Q: The target is the YopX protein domain-containing protein from Paenibacillus, and the binder is a nanobody, with residues numbered sequentially along each chain.

Target sequence: MRGYRFRGKRLDNGEWVFGFGAFIWEDDGVKRAEIYSTCGVYDVDPETVGQYTGKKDEEKNEIFDGDKLYAPGNLDADLQYVGTVEWDDNDNRWEVASFHGRFEYIPDGCVVHGNRWDNPDLLGSEKV

Starting nanobody: EVQLVESGGGLVQAGGSLRLSCVASGITSGNDIMAWYRQPPGNERDWVATILGEEIGYADSVKGRFTVSRDNAKNTLYLQMNSLEPEDTATYYCWDVPYRIWGQGTLVTVSS

Predicted starting complex, target first:
């Protein structure tokens, strides 16, 4: 079965669409993007196009480029921000990075709790 | 009340080893994301390593030479530093991410 491999925010309604293909191009210096799904082809914001990392979180949700990852802290009731999923072009790998460090892989034990486009301020006062 | 206390710093020859400790008091830090930073003389603090459970991320400059570990029974984070270079000279700090606290630091001086 072919799973979802790409996502983007639809230009017409702002909703996420998931598909098996993505096409990004420039038209007179303006970036444009489409997501190809079994239900159709959707125009999306090119800045939001992200790839499935191939890894699921502890709740079996697919982890995509730009997702924000959290893990239980003390007493399991508190979630702590681990980092945001990014592709590292220099070393061709998924990384999870924040202001307090980075992992050169997607750590185990995390859950997706937002993404960089829907939740730009989810981190609170994270500066050190 | 809530404190991190680093220790184990000192003077060491290039190529030598040191083990730093960071003891947490007033908190239970076992599941917290914790990090080691260092501040070379006259420079900004640089990230060294971060630990979450058994997952560890290292800065490129220390990878392969430094190892982080944690002893939850002692509420202590460790930094084993091997193959030390003069460029590793710095005050080393531990950081508890959820509590947003630093220790006072421990000075490591590596002579050539």
């Amino acid at each position: 079965m072919r799973g979802y491999r790409f996502r983007g925010k639809r230009l017409d309604n702002g909703e996420w669409v998931f598909g098996f293909g993505a096409f990004i191009w420039e038209d007179d210096g303006v970036k444009r993007a489409e997501i190809y799904s079994t239900c159709g082809v959707y125009d999306v914001d090119p800045e939001t196009v992200g790839q499935y990392t191939g890894k699921k979180d502890e709740e079996k949700n697919e982890i995509f480029d730009g997702d924000k990852l959290y893990a239980p802290g003390n007493l399991d009731a508190d979630l702590q921000y681990v980092g945001t999923v990014e592709w590292d072009d220099n070393d061709n790998r998924w990384e999870v990075a924040s202001f307090h460090g980075r992992f050169e892989y997607i750590p185990d034990g995390c859950v997706v709790h937002g993404n960089r486009w829907d939740n730009p301020d989810l981190l609170g006062s994270e500066k050190v | 009340e809530v404190q991190l206390v680093e220790s184990g710093g000192g003077l060491v020859q290039a190529g030598g080893s040191l083990r730093l400790s960071c003891v947490a008091s007033g908190i239970t830090s076992g599941n917290d994301i914790m990090a080691w930073y260092r501040q070379p003389p006259g420079n900004e603090r640089d990230w060294v390593a971060t630990i979450l459970g058994e997952e560890i991320g290292y800065a490129d400059s220390v990878k392969g030479r430094f190892t982080v570990s944690r002893d939850n029974a002692k509420n202590t984070l460790y930094l084993q530093m091997n193959s030390l270079e003069p460029e590793d000279t710095a005050t080393y700090y531990c950081w508890d991410v959820p509590y947003r606290i630093w220790g006072q630091g421990t000075l490591v001086t590596v002579s050539s």

Every effect on binding described here, like every structure, comes from a prediction model and not from a laboratory test. The first substitution is W95F, in CDR3. What does W95 do, and what follows?

A: W95 makes only slight contact with the target's H100. The W95F candidate is predicted to improve binding, so it becomes the incumbent. F95 touches H100 just as lightly, while N31 in CDR1 gains a backbone hydrogen bond to the target's N74. A smaller aromatic ring may simply fit better here, though the contacts at position 95 don't show why.

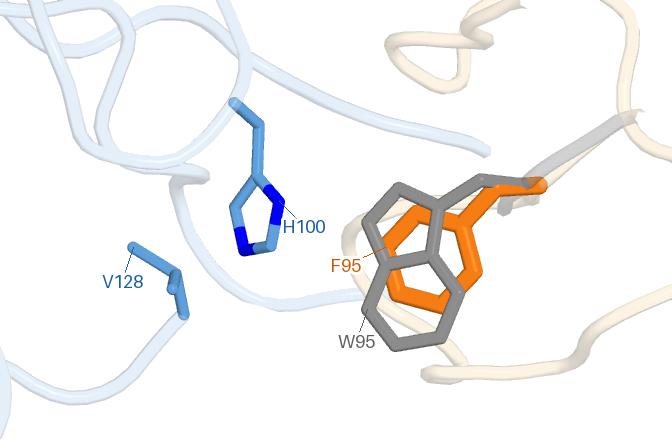
W95F near the target's H100 and V128, with the old side chain in gray, the new one in orange and the target's residues in blue. The close-ups each come from a single predicted structure, whose polar contacts are dashed; the description keeps to bonds found in a majority of the models.

Q: Next comes G30N/L52H, pairing a CDR1 change with a CDR2 change. What is at stake?

A: G30 lightly touches the target's N74, while L52 packs against the target's A71 and V82. Predicted binding is sharply reduced, and the incumbent stays. The model finds no placement it trusts, so there are no new contacts to read. A likely problem is polar H52 replacing a greasy side chain beside A71 and V82, but G30N could also contribute.

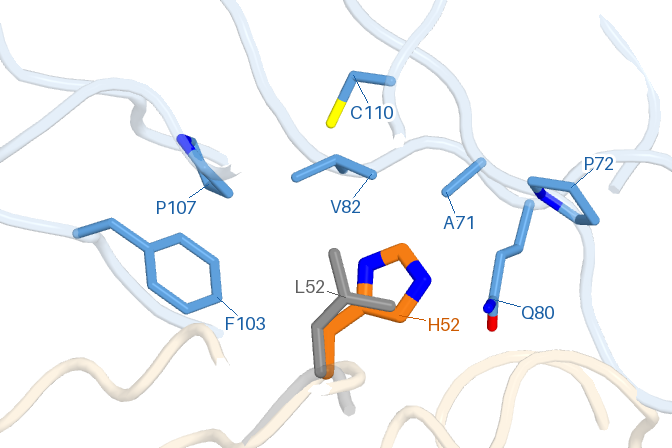
L52H laid onto the earlier design's pose, with the target's A71, P72, Q80, V82, F103, P107 and C110.

Q: T50E/E55L changes two CDR2 positions. What do the original residues contribute?

A: The T50 side chain hydrogen-bonds to the backbone of the target's H100, and T50 also packs on F103. E55 packs on the target's F103, Y105 and P107 and hydrogen-bonds to Y105, but its negative charge lies close to that of D108. The calculation strongly disfavors this candidate, and the incumbent is kept. No reliable pose emerges. L55 cannot replace a side-chain hydrogen bond, which may hurt, but the two substitutions can't be separated.

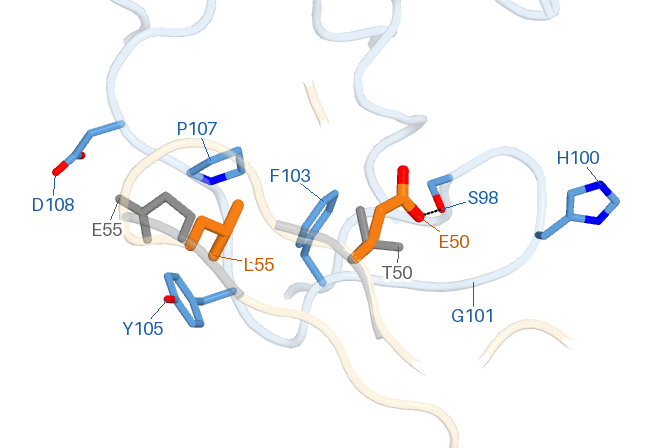
T50E/E55L, with the target's S98, H100, G101, F103, Y105, P107 and D108.

Q: What about N31S in CDR1?

A: N31 packs on the target's G73 and N74, and its backbone hydrogen-bonds to N74 and Q80. The substitution is predicted to impair binding severely, leaving the incumbent in place. The model can't position this candidate with confidence. Serine is smaller, so it probably fills less of the space against G73 and N74.

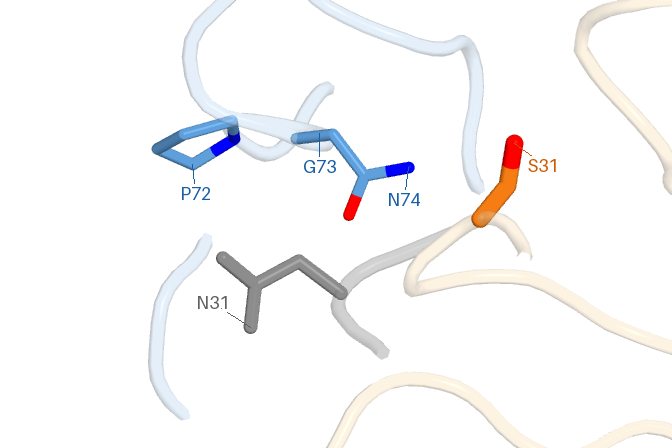
N31S laid onto the earlier design's pose, with the target's P72, G73 and N74.

Q: I33L, also in CDR1, swaps one greasy residue for another of equal size. What does I33 touch?

A: I33 packs on the target's Q80 and V82, and its backbone hydrogen-bonds to Q80. Predicted binding falls by a large margin, and the incumbent stands. The predicted complex is too uncertain to supply contacts for L33. Since greasiness and size barely change, side-chain shape is the likely issue.

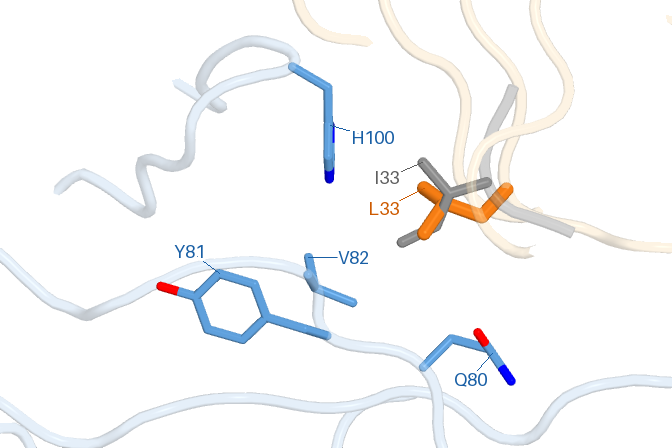
I33L, with the target's Q80, Y81, V82 and H100.

Q: A35L/T50R enlarges a CDR1 residue and a CDR2 residue together. What are they doing beforehand?

A: A35 just grazes the target's H100. T50 hydrogen-bonds through its side chain to the H100 backbone and packs on F103. This candidate is heavily disfavored by the calculation and isn't carried forward. Its pose is not dependable. Both new side chains are much bulkier, so crowding near H100 is a reasonable suspicion, with no way to divide the blame.

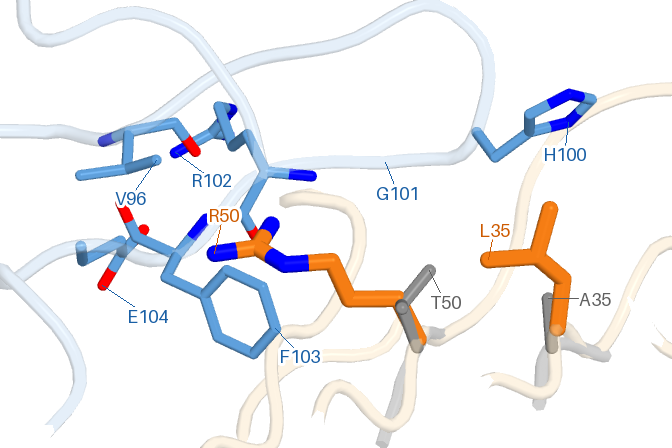
A35L/T50R laid onto the earlier design's pose, with the target's V96, H100, G101, R102, F103 and E104.

Q: F95Y/Y99F moves a hydroxyl group from one CDR3 position to another. What do the incumbent's residues touch?

A: F95 lightly touches the target's H100, and Y99 has no lasting contact with the target. Predicted binding is much reduced, so the incumbent remains. No convincing arrangement is found. The added hydroxyl at position 95 may be unwelcome, but this pair alone can't show which substitution does the damage.

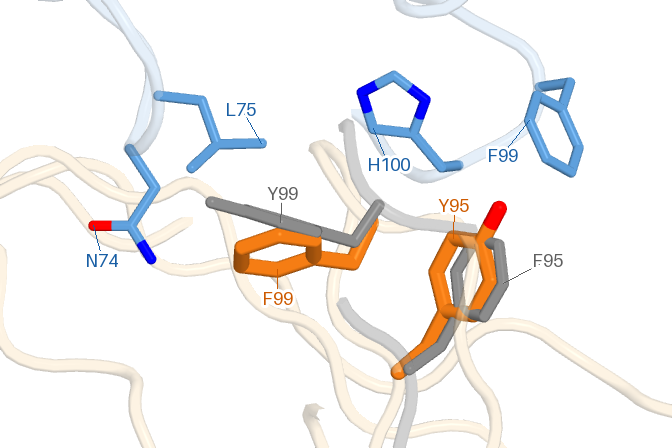
F95Y/Y99F, with the target's N74, L75, F99 and H100.

Q: I33L returns in I33L/Y99H, now with a CDR3 partner. What changes?

A: I33 starts with its packing on the target's Q80 and V82 and its backbone hydrogen bond to Q80, while Y99 still lacks a steady contact. The pair is predicted to impair binding greatly, and the incumbent holds. Here the contacts can be read: L33 only skims the target's Q80, Y81 and V82, and H99 brushes L75. I27 gains packing on L75, but T28 and N31 lose their backbone hydrogen bonds to N74, and N31 no longer packs on G73. Leucine's different shape may again be poorly accommodated, with Y99H's share unknown.

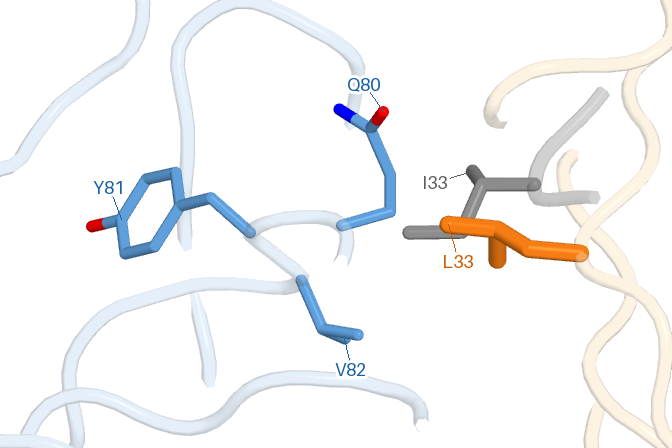
I33L from the I33L/Y99H candidate, with the target's Q80, Y81 and V82.

Q: F95S removes the CDR3 ring altogether. What does that do?

A: F95 has only its faint touch on the target's H100 to lose. Even so, the calculation disfavors F95S by a wide margin, and the incumbent is unchanged. The model offers no trustworthy pose. Serine is small and polar, so the loss of a large aromatic side chain is the probable cause.

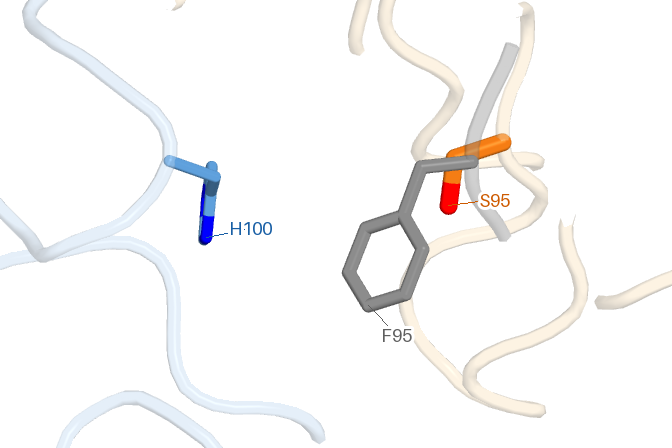
F95S, with the target's H100.

Q: Y99Q replaces another CDR3 ring, this time with an amide. Does Y99 have much to lose?

A: Not in visible contacts, since Y99 holds nothing on the target steadily. Yet predicted binding drops severely, and the incumbent stays. Q99 has no confidently placed contacts either. The contacts don't explain the size of this loss; a need for an aromatic ring at position 99 is one possibility.

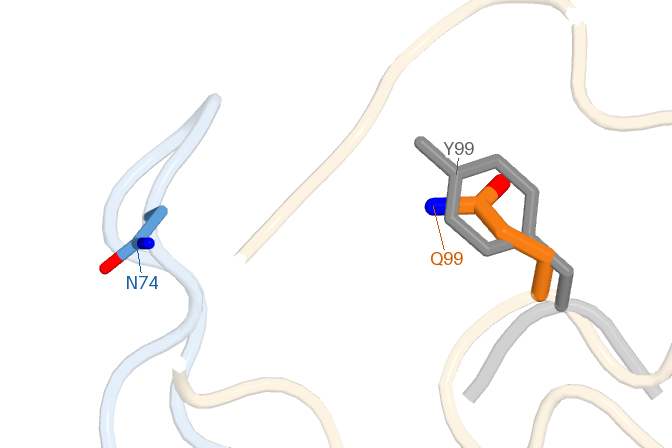
Y99Q, with the target's N74.

Q: D32T is a CDR1 substitution. What is D32's role?

A: The D32 side chain hydrogen-bonds to both the backbone and the side chain of the target's N74. D32T is predicted to weaken binding dramatically, so it is not adopted. T32 keeps a hydrogen bond to N74 but not the one to its backbone. S29 gains a hydrogen bond to N74, while T28 and N31 lose their backbone hydrogen bonds to it, and N31 stops packing on G73. Threonine's shorter polar group probably can't hold N74 as fully.

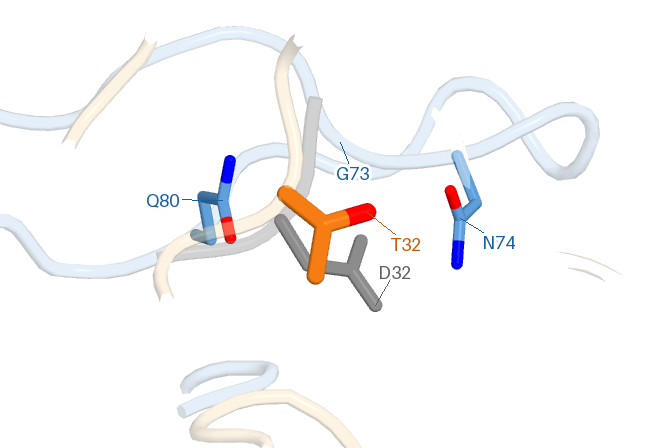
D32T, with the target's G73, N74 and Q80.

Q: And D32L, at the same CDR1 position?

A: The starting point is the same, with D32 hydrogen-bonding to the side chain and backbone of the target's N74. Predicted binding again suffers a large loss, and the incumbent is retained. The model doesn't commit to a pose. Leucine's side chain can't hydrogen-bond at all, which likely leaves N74 unsatisfied.

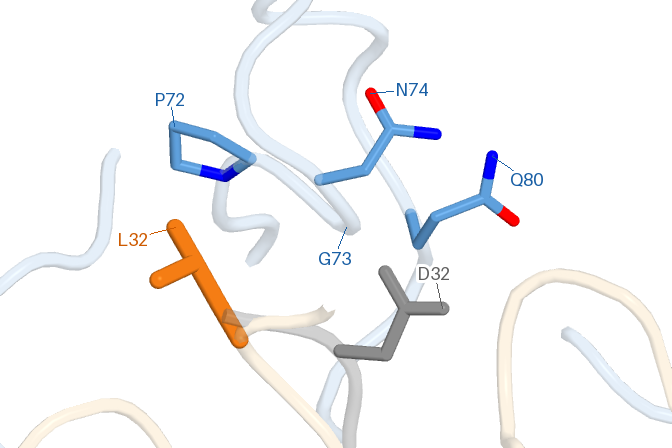
D32L, with the target's P72, G73, N74 and Q80.

Q: L52I in CDR2 keeps the side chain greasy. What does L52 support?

A: L52 packs on the target's A71 and V82. The substitution is strongly disfavored by the calculation, and the incumbent carries on. No firm contacts can be assigned to I52. Isoleucine matches leucine in size and greasiness but branches differently, so shape is again the likely difference.

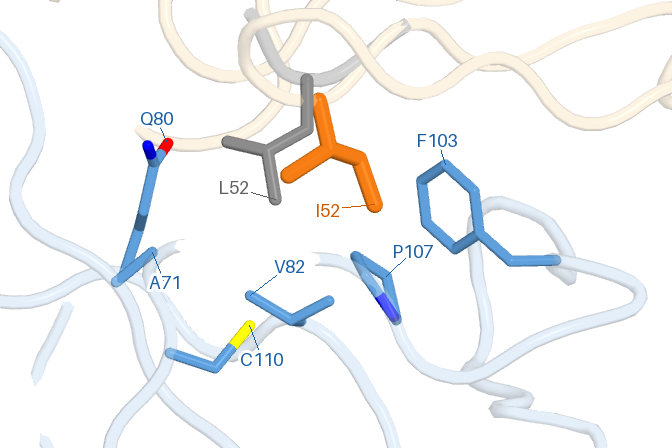
L52I laid onto the earlier design's pose, with the target's A71, Q80, V82, F103, P107 and C110.

Q: S29L/D32N puts two substitutions in CDR1. What do S29 and D32 do first?

A: S29 barely reaches the target's N74, whereas D32 hydrogen-bonds to that residue's side chain and backbone. Predicted binding is improved, and this candidate becomes the incumbent. Oddly, L29 still only grazes N74, N32 makes just light contact with the target's G73, N74 and Q80, and N31 loses its packing on N74. These contacts don't account for the gain, and neither substitution can claim it alone.

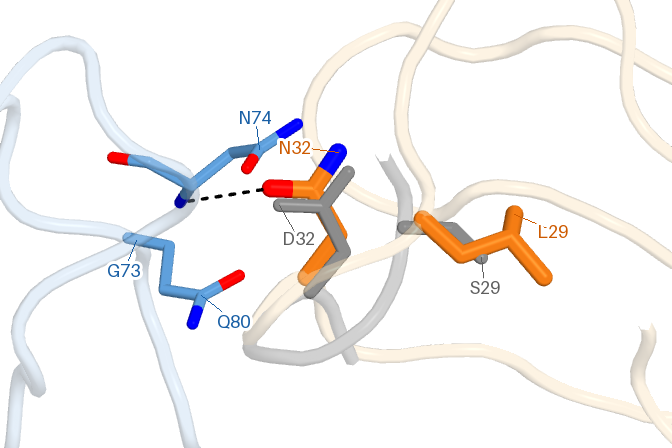
S29L/D32N, with the target's G73, N74 and Q80.

Q: On that new incumbent, I33R/P98N changes CDR1 and CDR3. What do I33 and P98 hold?

A: I33 packs on the target's Q80 and V82 and hydrogen-bonds to Q80 through its backbone. P98 also packs on Q80. The pair is predicted to impair binding badly, and the incumbent stays. A credible pose is missing. Arginine is long and charged, a poor substitute for a greasy side chain beside V82, though P98N may share responsibility.

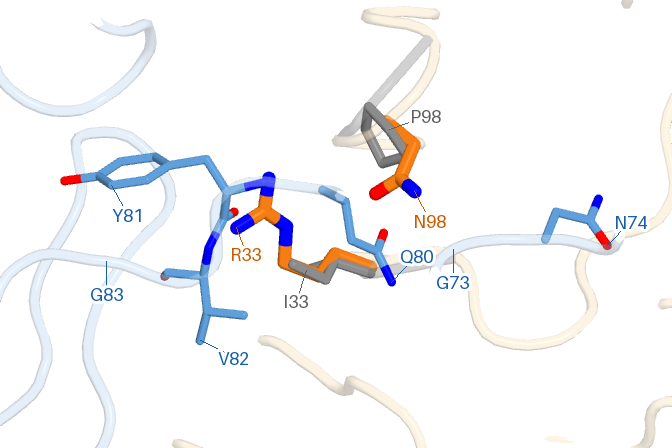
I33R/P98N laid onto the earlier design's pose, with the target's G73, N74, Q80, Y81, V82 and G83.

Q: E55N changes position 55 of CDR2 by itself. What does E55 do now?

A: E55 packs on the target's F103, Y105 and P107, and its side chain hydrogen-bonds to Y105 and to the backbone of D108. Its negative charge also sits near that of D108. The calculation favors E55N, which becomes the incumbent. N55 keeps the packing and the hydrogen bond to the D108 backbone, but gives up the one to Y105. Removing the repulsion between like charges probably outweighs that loss.

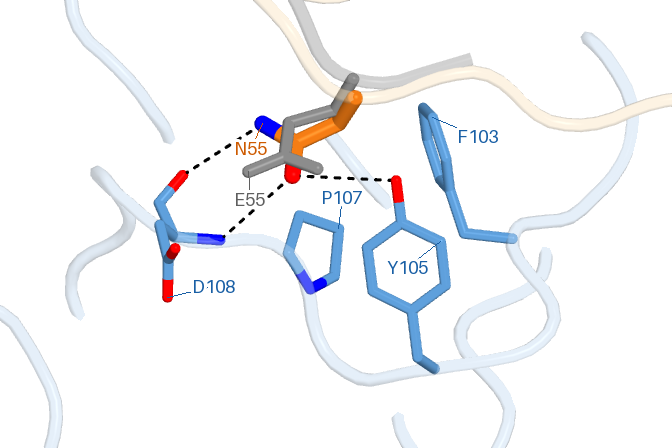
E55N, with the target's F103, Y105, P107 and D108.

Q: I33H then tests a polar ring in CDR1. What is there to disturb?

A: I33 packs on the target's Q80, V82 and H100, with its backbone hydrogen bond to Q80. Predicted binding is reduced, clearly but less drastically than with I33L, and the incumbent remains. H33 has only weak contact with the target's Q80, Y81, V82 and H100. Y37 gains a hydrogen bond to H100, F95 packs on H100 and Y99 packs on A77, but N31 loses its packing on G73 and its backbone hydrogen bonds to N74 and Q80. Histidine is more polar than isoleucine, so it probably suits the spot beside V82 less well.

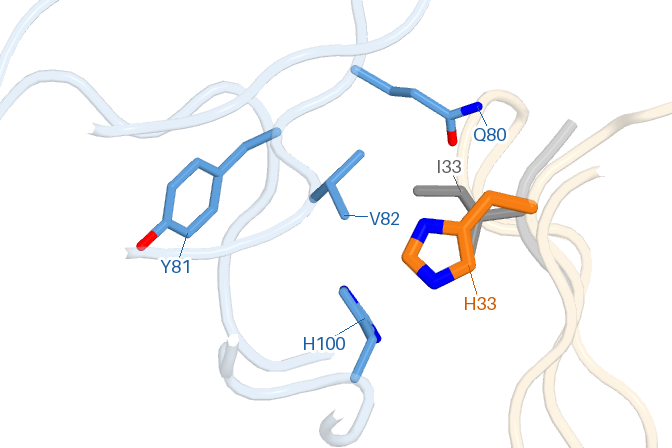
I33H, with the target's Q80, Y81, V82 and H100.

Q: Y99F, in CDR3, now stands alone. What does it change?

A: Y99 touches the target's N74 lightly. Predicted binding is essentially unchanged, so the incumbent is kept. F99 has no steady contact with the target. The hydroxyl group seems dispensable while the ring remains. That makes F95Y the likelier culprit in the earlier F95Y/Y99F pair, although the surrounding design has since changed.

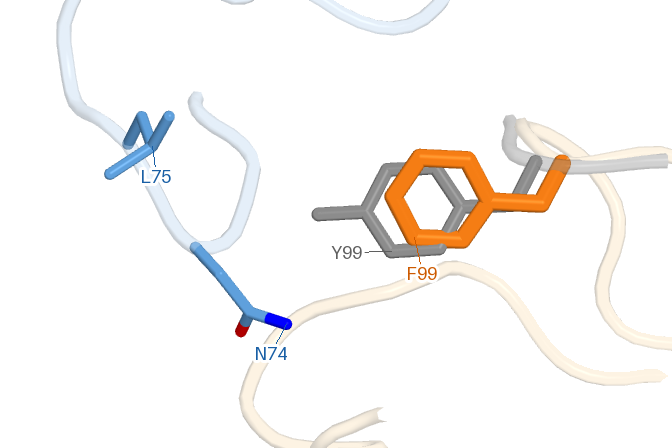
Y99F, with the target's N74 and L75.

Q: N55P revisits CDR2. What does N55 provide?

A: N55 packs on the target's F103, Y105 and P107, and its side chain hydrogen-bonds to the D108 backbone. N55P is predicted to impair binding by a large margin, and the incumbent stands. P55 keeps the packing but loses that hydrogen bond. Elsewhere, N32 loses a hydrogen bond to N74, L52 its packing on A71, and I56 its backbone hydrogen bond to Y105, while R100 packs on E126. Proline's side chain cannot hydrogen-bond, which probably explains part of the loss.

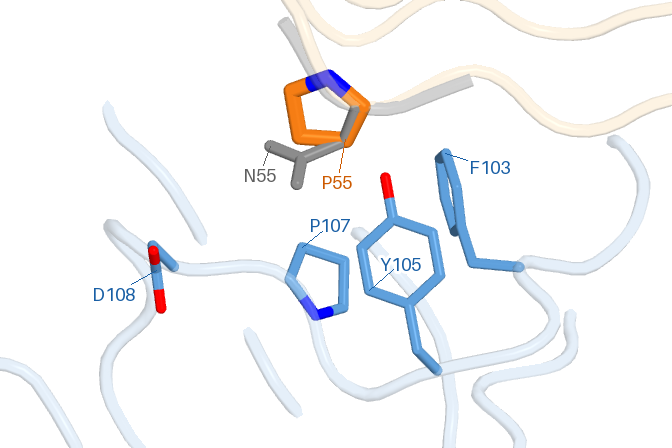
N55P, with the target's F103, Y105, P107 and D108.

Q: Which design is the overall best?

A: It is the candidate that introduces E55N, which also carries W95F and S29L/D32N. Its predicted binding is far better than that of the starting nanobody, and its modelled interface is confident. N32 now hydrogen-bonds to the side chain and backbone of the target's N74.

Best design: EVQLVESGGGLVQAGGSLRLSCVASGITLGNNIMAWYRQPPGNERDWVATILGENIGYADSVKGRFTVSRDNAKNTLYLQMNSLEPEDTATYYCFDVPYRIWGQGTLVTVSS

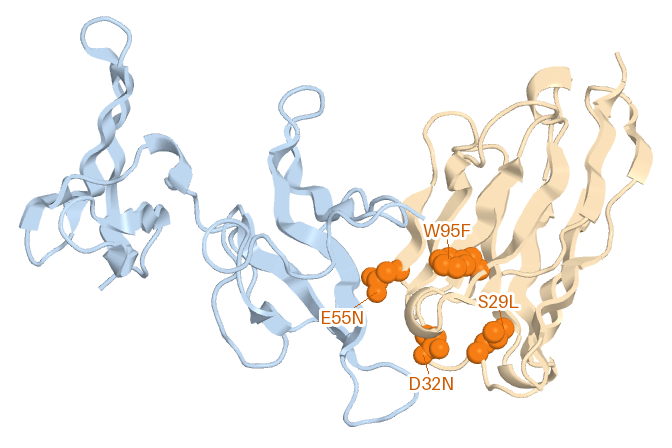
The whole final complex, with the target in pale blue, the binder in pale orange and the side chains that differ from the start as orange spheres.

Q: What does this target want from a binder?

A: The predictions favor a CDR1 that holds the target's G73, N74 and Q80. N31 is best left alone, as even serine is costly. Position 32 needs a side chain that can hydrogen-bond to N74: D works and N is accepted alongside S29L, but T and L fail. Position 33 calls for isoleucine specifically. L and H each do harm alone, and R fails in a pair.

In CDR2, L52 suits the greasy patch of A71 and V82. Isoleucine fails there, and histidine fails in a pair. Position 55 favors an uncharged side chain that can hydrogen-bond to the D108 backbone while packing on F103, Y105 and P107. N does this, P does not, and L fails alongside T50E. T50 appears best kept small and polar, but E and R there were tried only with other substitutions.

In CDR3, position 95 favors phenylalanine over tryptophan, and serine is harmful; tyrosine is doubtful. Position 99 accepts Y or F but not Q, which hints at a need for an aromatic ring. In the framework, D60 and K63 form predicted salt bridges with the target's R102 and E104. No substitution tests them, so keeping them is the cautious choice.

Above all, the predictions warn against unmatched charge near D108, polar replacements in the greasy patch, and the assumption that similar residues are interchangeable.